# A nanobody against the acidic and hydrophobic surface of a DUF6881 protein

A site that mixes carboxylates with nonpolar side chains poses a chemical problem: a binder must cover the greasy surface without stripping the acids of water and leaving them unpartnered. The target here, a bacterial DUF6881 domain-containing protein, presented such a site to a nanobody (VHH). All structures and effects on binding were computed rather than measured.

Target sequence: MKYLMIDWIHNFSDEPIKIYSEIDEQRNEIRKVELFRDGKIGYATETIEFGGCRLSIYPIPEIEEIATDPQFKPIEITKEEFEKVWQSRVKIECENI

Starting nanobody: EVQLVESGGGVVQPGRSLRLSCAASGFTIRYYYIHWVRQAPGKGLEWIGNIDPGGSTDYNPSLKSLVTISRDDSTNTLYLQMNSLRAEDTAIYYCARDILGWIFSRNHFIYAYWGKGTLVTVSS

This is the structural model for those sequences.
Amino acid sequence: MKYLMIDWIHNFSDEPIKIYSEIDEQRNEIRKVELFRDGKIGYATETIEFGGCRLSIYPIPEIEEIATDPQFKPIEITKEEFEKVWQSRVKIECENI
Amino acid sequence: EVQLVESGGGVVQPGRSLRLSCAASGFTIRYYYIHWVRQAPGKGLEWIGNIDPGGSTDYNPSLKSLVTISRDDSTNTLYLQMNSLRAEDTAIYYCARDILGWIFSRNHFIYAYWGKGTLVTVSS
């Protein structure tokens, strides 16, 4: 398992500004959290979709490929960092109602 | 540097076929949606179709029977095959890289990178 955090630099109000991904050994996305400029969130698994968030149906490229576009600033993060964001998704969801 | 270069345009007679190329550099085309778009003289942009990372194509319904999009990942090149050309197909043809691909976008084509276009003139 690998864990990514991707900053997405744009001026849209309806796209995430930060994306957290859990990916398997074939680089298939297993879990995702999306953070939006207004503080809203989305998340997804194979069986759950919330906030319009969906798992990629394509393998996630290597960090070096993602970074070829200056809109994206990808880094690898730890499992602990990802789990912290994943576990907080329910609290953020309740606060944004 | 992300670049897209269209080629293969020119003057063709009605009823003939033409294949356009889009050479990509600075990125790997199989990770993204890549689109073909055209602009006829005095008209707005018209979407022709795209190819997704999986190789699946989608087309403008009004053009579907006349065009085919394909991709060669080994040469990082996209193609547009056009058949039975008519005078109304006269346009500048562009390829454009979407940010869509491995990332799911809620909105719309975000044509972040464009080629300069190649002119196709259908004339007798």

Numbering is sequential along each chain and follows no antibody scheme. Each mutant was built on, and compared with, the reference, meaning the best design up to that point.

## CDR3 and its neighbours

S105Y/R106I changed adjacent residues in the binder's CDR3 loop. Ser105 had hydrogen-bonded to target Glu15, while Arg106 had formed a salt bridge with target Glu34 and contacted Glu15, Phe36, Gly51 and Gly52. The pair was predicted to weaken binding. No reliable pose emerged, but isoleucine cannot replace arginine's charge, and tyrosine may have crowded the serine's place.

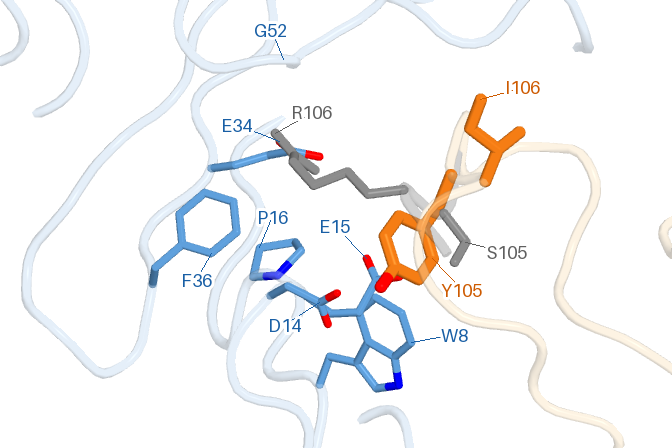
S105Y/R106I laid onto the reference pose, with old side chains gray, new ones orange, and target residues, including Glu15, Glu34 and Phe36, blue. In every panel, a dashed line is a polar contact in that particular model; the text goes by what most predictions agree on, which may be fewer bonds.

Y31H/W102P replaced two binder aromatics: Tyr31 in CDR1, which had rested on target Pro61 and Glu65, and Trp102 in CDR3, which had nestled among target Ile6, Ile60, Pro61 and Ile66. Predicted binding weakened sharply. The new contacts were uncertain; losing a large indole from a nonpolar patch was a plausible cost, though either mutation could have contributed.

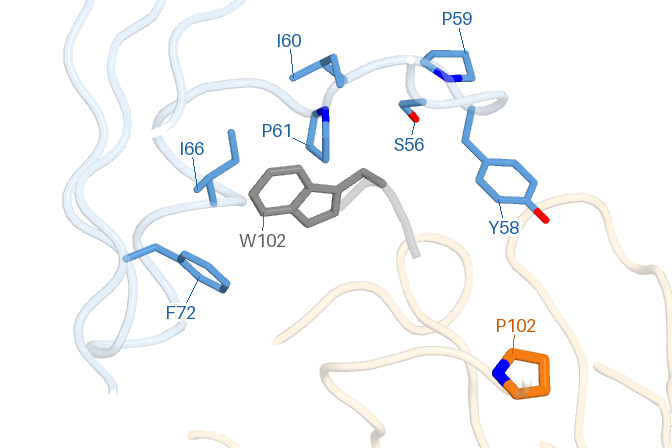
W102P laid onto the reference pose, near target Ile60, Pro61 and Ile66.

## CDR2 beside target Tyr58

The binder's Pro53, in CDR2, lay against the ring of target Tyr58. Exchanging it alone, in P53I, was predicted to weaken binding. The mutant could not be placed with confidence. Since isoleucine is also nonpolar, proline's compact shape or its restraint on the backbone probably mattered.

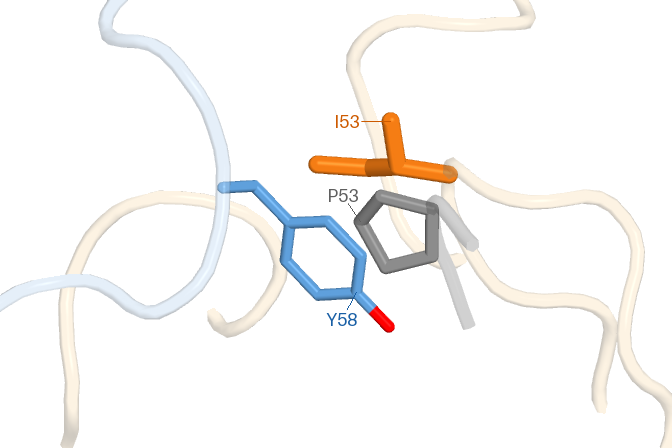
P53I beside target Tyr58.

F27N/P53F put an aromatic ring at that same Tyr58 contact and replaced the binder's Phe27, a CDR1 residue that had only grazed target Glu65 and Thr68. This combination was predicted to weaken binding greatly, and it gave no dependable pose. Phenylalanine may have fitted poorly at position 53, and Phe27 may have been supporting its own loop.

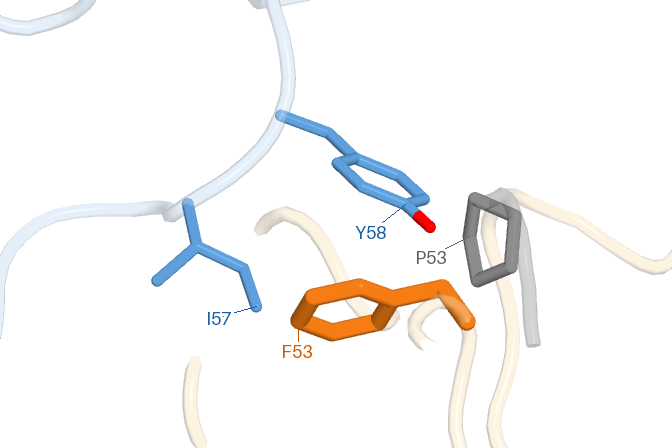
P53F beside target Ile57 and Tyr58.

In P53F/Y113R, the same CDR2 mutation accompanied a change to the binder's Tyr113, which had leaned on and hydrogen-bonded to target Asp69 from the end of CDR3. Modelled binding was much weaker, with the arrangement unresolved. Every mutant lacking Pro53 had fared poorly, which cast suspicion on that loss without clearing the arginine.

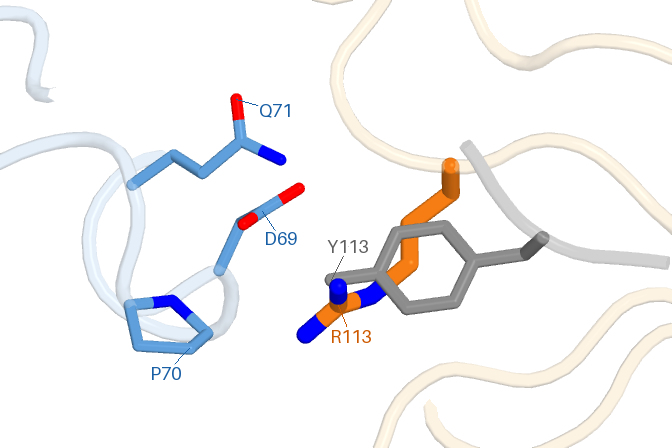
Y113R near target Asp69, Pro70 and Gln71.

## The acidic patches

F104Y/N107H altered CDR3 where binder Phe104 had lain against target Arg54 and binder Asn107 had hydrogen-bonded to target Asp14 and, through its backbone, Glu15. The mutant was predicted to strengthen binding and became the reference, carrying both mutations forward. Tyr104 stayed against Arg54, while His107 kept the hydrogen bonds and added packing against target Phe12, Asp14 and Glu15. Binder Arg106 gained a salt bridge to Glu15 and lost its bond to target Gly51. An imidazole offers both polar atoms and a flat face, which may explain the gain, but neither mutation was tested alone.

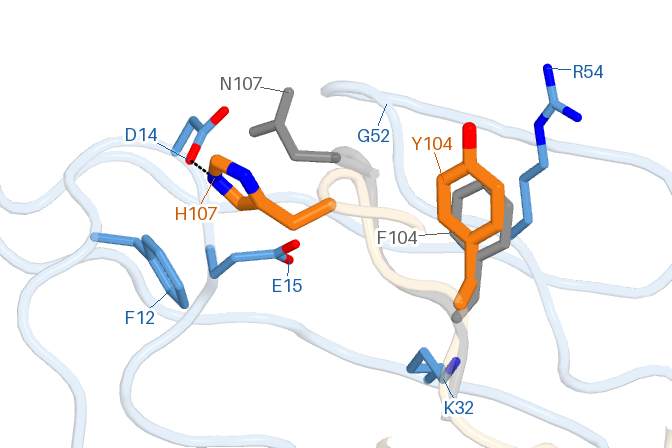
F104Y/N107H with target Phe12, Asp14, Glu15 and Arg54.

Y31R placed a positive charge where the binder's tyrosine had covered target Pro61 and Glu65. It was predicted to weaken binding severely. No trustworthy pose was available, but the result suggested that a nearby acid was not enough to make flexible arginine a substitute for the broad ring.

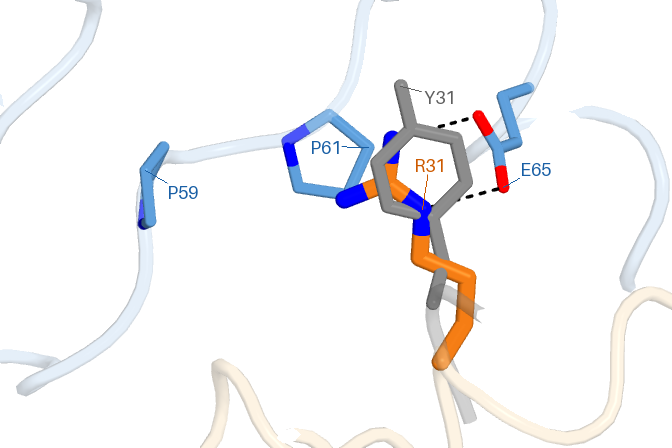
Y31R near target Pro59, Pro61 and Glu65.

T28N/Y113L changed binder Thr28, whose side chain and backbone hydrogen-bonded to target Glu65 from CDR1, and binder Tyr113, which rested on target Asp69. Predicted binding was essentially unchanged, so the reference stayed. Asn28 kept only the backbone bond, Leu113 made no lasting contact, and binder Arg97 gained a bond to the backbone of target Thr68. Neither original side chain appeared essential.

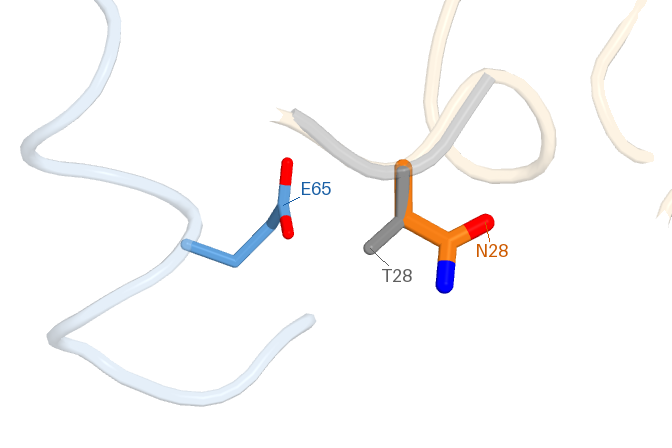
T28N beside target Glu65.

H107P removed the binder imidazole that lay against target Phe12, Asp14 and Glu15. Binding weakened in the prediction. Pro107 made no stable contact, and the effects spread: binder Ile103 left target Trp8, while binder Tyr104 moved onto it. Proline lacks a backbone NH and restricts the chain, so it probably reshaped the loop as well as removing hydrogen bonds.

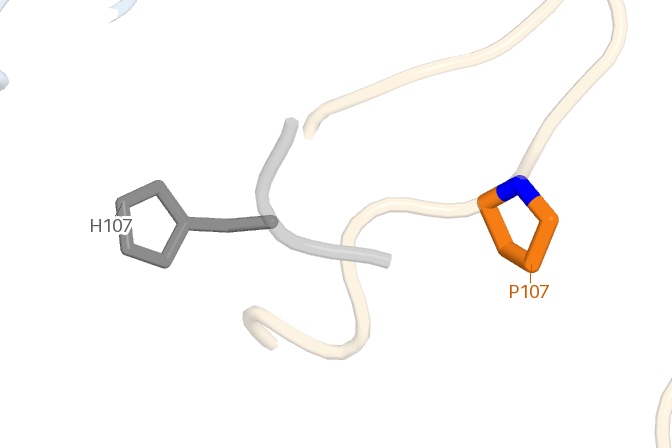
H107P, with the old binder laid onto the new pose and no target residue close enough to draw.

## Along CDR3

W102P/I103L changed the binder's Trp102, which sat among target Ile6, Ile60, Pro61 and Ile66, and its Ile103, which touched target Trp8, Ile19 and Phe72. A large weakening of binding was predicted. Pro102 reached only Ile60 and Pro61 and lost a backbone hydrogen bond to target Ser56, while Leu103 retained only Phe72. Poorer coverage of this hydrophobic surface was the likely cause, though each mutation's share was unknown.

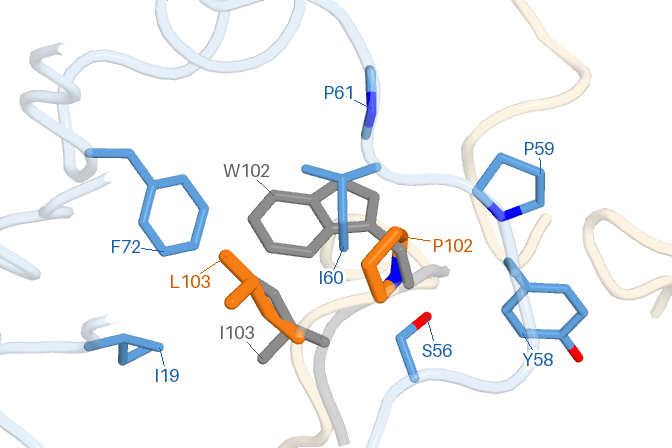
W102P/I103L with target Ile19, Ser56, Ile60, Pro61 and Phe72.

G101L/Y113F added a side chain at binder Gly101, which had skimmed target Tyr58, and took the hydroxyl from binder Tyr113, beside target Asp69. Together they were predicted to weaken binding. Leu101 packed against Tyr58 and Phe113 against target Asp69 and Pro70, although binder His107 lost its packing on target Asp14. These contacts did not readily explain the result; the loop may have needed glycine's flexibility.

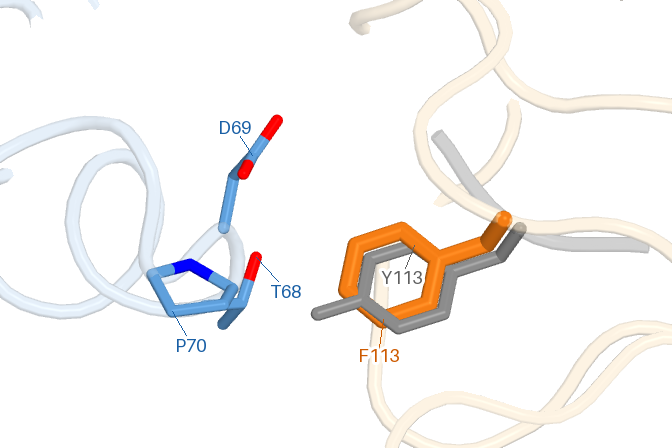
Y113F near target Thr68, Asp69 and Pro70.

T28R/H107M replaced the binder threonine bonded to target Glu65 and the binder histidine set against target Phe12, Asp14 and Glu15. The computed effect was weaker binding. Arg28 formed a salt bridge with Glu65, but Met107 hardly reached Asp14 and Glu15. Methionine lacks histidine's ring and hydrogen-bond donor, a loss that may have outweighed the new charge pair.

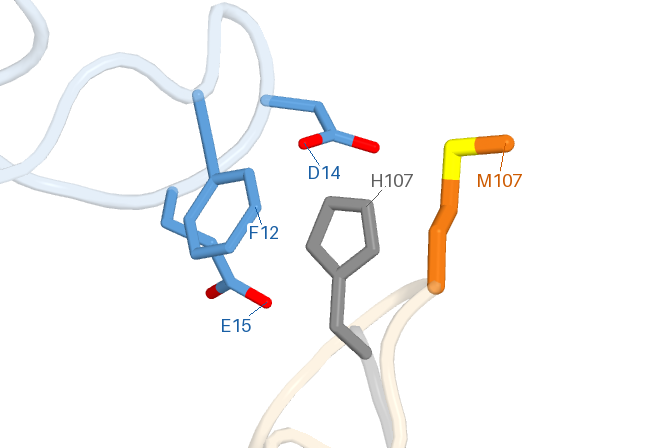
H107M near target Phe12, Asp14 and Glu15.

S105G deleted the small binder side chain that hydrogen-bonded to target Glu15, and was predicted to weaken binding. Gly105 only brushed Glu15, and binder Ile110 lost contact with target Trp8. The serine may have helped to position the loop, which glycine would leave freer to move.

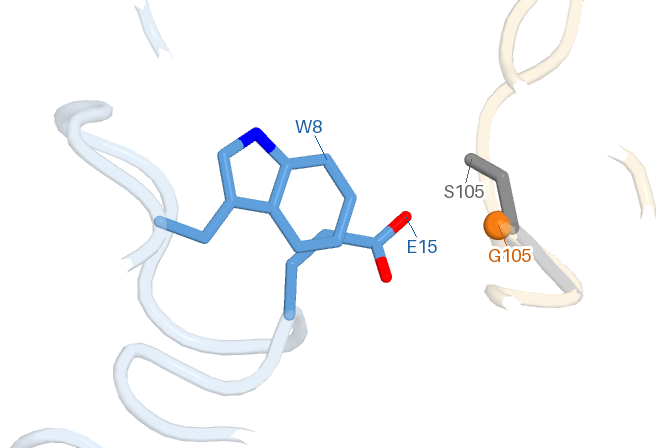
S105G with target Trp8 and Glu15.

## Around target Glu65 and Glu15

Y31H/D98E gave the binder a smaller ring where Tyr31 met target Pro61 and Glu65, and lengthened its Asp98, a CDR3 residue with no persistent target contact. Predicted binding weakened greatly, and the pose was uncertain. Histidine may have covered the proline less well, but a disturbance within CDR3 could not be excluded.

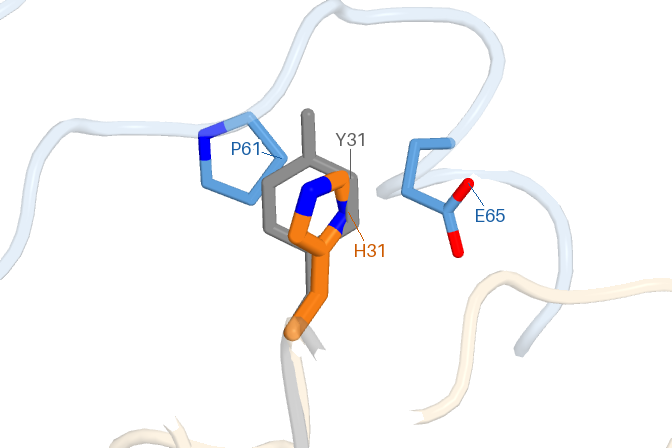
Y31H laid onto the reference pose, beside target Pro61 and Glu65.

Y31A/Y32D removed that same Tyr31 ring along with the binder's Tyr32, which had packed against target Glu65 and hydrogen-bonded to it and to Thr68. The mutations were predicted to weaken binding drastically. With no reliable structure, the likely explanation came from chemistry: aromatic surface was lost, and a new carboxylate could repel Glu65.

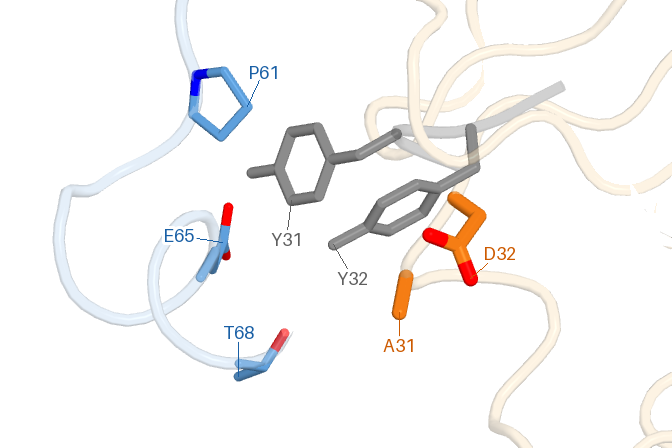
Y31A/Y32D near target Pro61, Glu65 and Thr68.

S105N offered a larger polar group in place of the binder serine bonded to target Glu15. Modelled binding weakened. Asn105 held no steady contact, binder Arg106 lost its backbone bond to Glu15, and binder His108 took over contacts with target Phe12 and Asp14 from His107. Taken with the glycine and tyrosine mutants, this suggested that serine's size mattered along with its polarity.

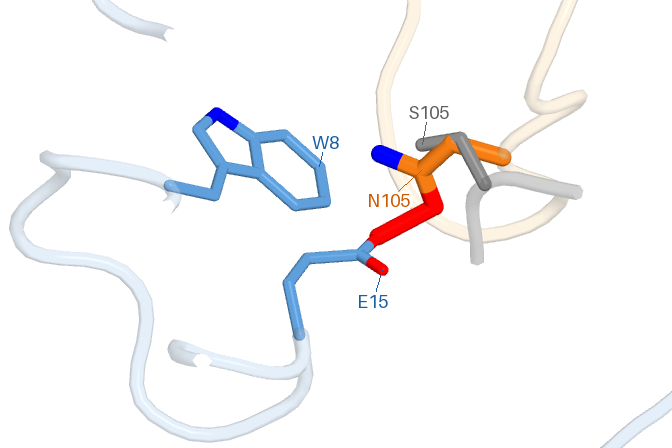
S105N with target Trp8 and Glu15.

## The target's stretch from Ile57 to Glu65

G54L added a branched side chain in the binder's CDR2, where glycine had made only glancing contact with target Tyr58. It was predicted to strengthen binding greatly, and the mutant became the reference. Leu54 packed against target Ile57 and Tyr58, binder Tyr31 and Pro53 gained contact with target Pro59, and binder Leu100 reached target Pro61. The broader nonpolar contact apparently outweighed the losses, which included binder Arg97's salt bridge to target Asp69 and binder Ser105's bond to target Glu15.

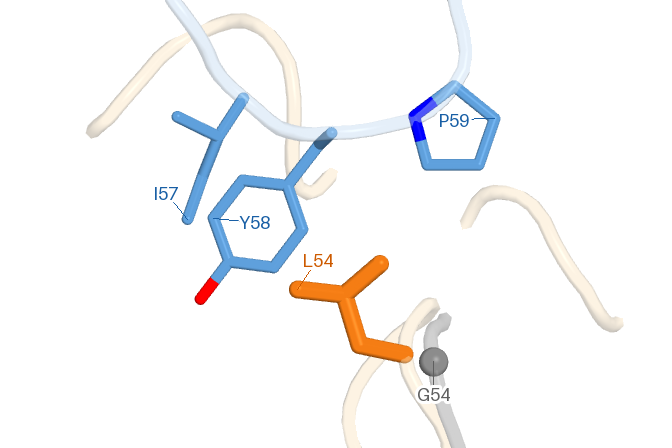
G54L beside target Ile57, Tyr58 and Pro59.

Y31F/D52L removed polar groups from binder Tyr31, then lying on target Pro59, Pro61 and Glu65, and from binder Asp52, which packed against and hydrogen-bonded to target Tyr58 from CDR2. The prediction was for much weaker binding. Phe31 lost Pro59, Leu52 scarcely met Tyr58, and binder Tyr33 lost its own bond to Tyr58. The packing recently gained by binder Pro53 and Leu100 also disappeared. One or both polar groups may have kept the nonpolar surfaces aligned.

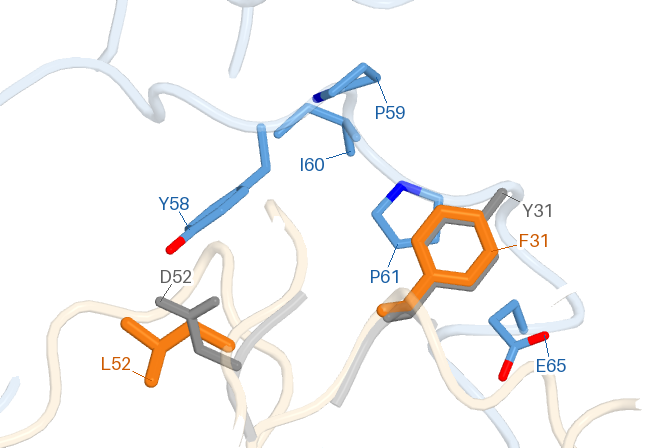
Y31F/D52L with target Tyr58, Pro59, Pro61 and Glu65.

T28R, on its own, replaced the binder threonine whose side chain and backbone bonded to target Glu65. It left predicted binding about the same and was not kept. Arg28 retained the backbone bond but formed no salt bridge. This tolerance pointed to H107M as the likelier cost in T28R/H107M, although the reference had since changed.

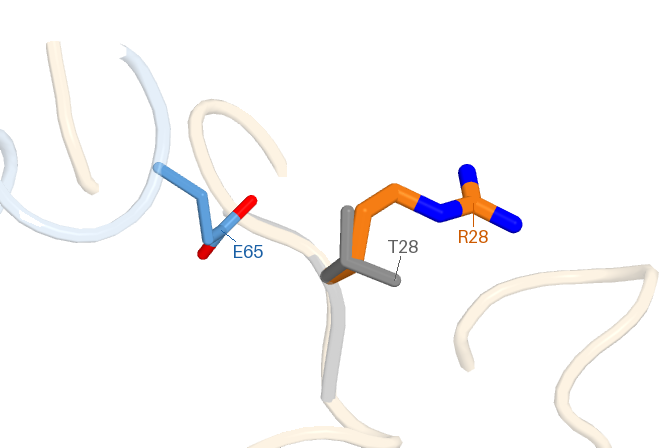
T28R beside target Glu65.

## The whole interface

The best design was G54L/F104Y/N107H, which was predicted to bind far more strongly than the starting nanobody, with a confidently modelled interface.

Its sequence: EVQLVESGGGVVQPGRSLRLSCAASGFTIRYYYIHWVRQAPGKGLEWIGNIDPLGSTDYNPSLKSLVTISRDDSTNTLYLQMNSLRAEDTAIYYCARDILGWIYSRHHFIYAYWGKGTLVTVSS

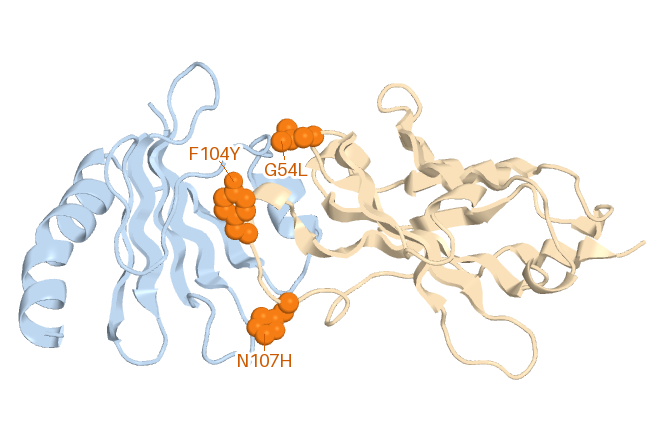
The whole final complex, with the target pale blue, the binder pale orange and the G54L/F104Y/N107H side chains as orange spheres.

The predictions favored a binder that covered the target's hydrophobic surface, including Ile6, Trp8, Ile60, Pro61, Ile66 and Phe72, with large nonpolar CDR3 residues: Trp102, supported by Ile99, Leu100 and Ile103. Along target Ile57 to Pro59, they favored a hydrogen-bonding Asp52, a compact Pro53 and a nonpolar Leu54, the only gain traced to a single mutation. In CDR1 they preferred tyrosines at 31 and 32, against target Glu65 and, for Tyr31, the nearby prolines.

At the target's Phe12, Asp14 and Glu15, the preferred binder had a small polar Ser105, a positive Arg106 and a ring able to hydrogen-bond at 107, with an aromatic residue at 104 lying on target Arg54. Binder positions 28 and 113 appeared more forgiving. The predictions argued against proline at 102 or 107, extra bulk at 53 or 105, replacing Tyr31, and giving up a well-fitted ring merely to put a positive charge near one of the target's acids.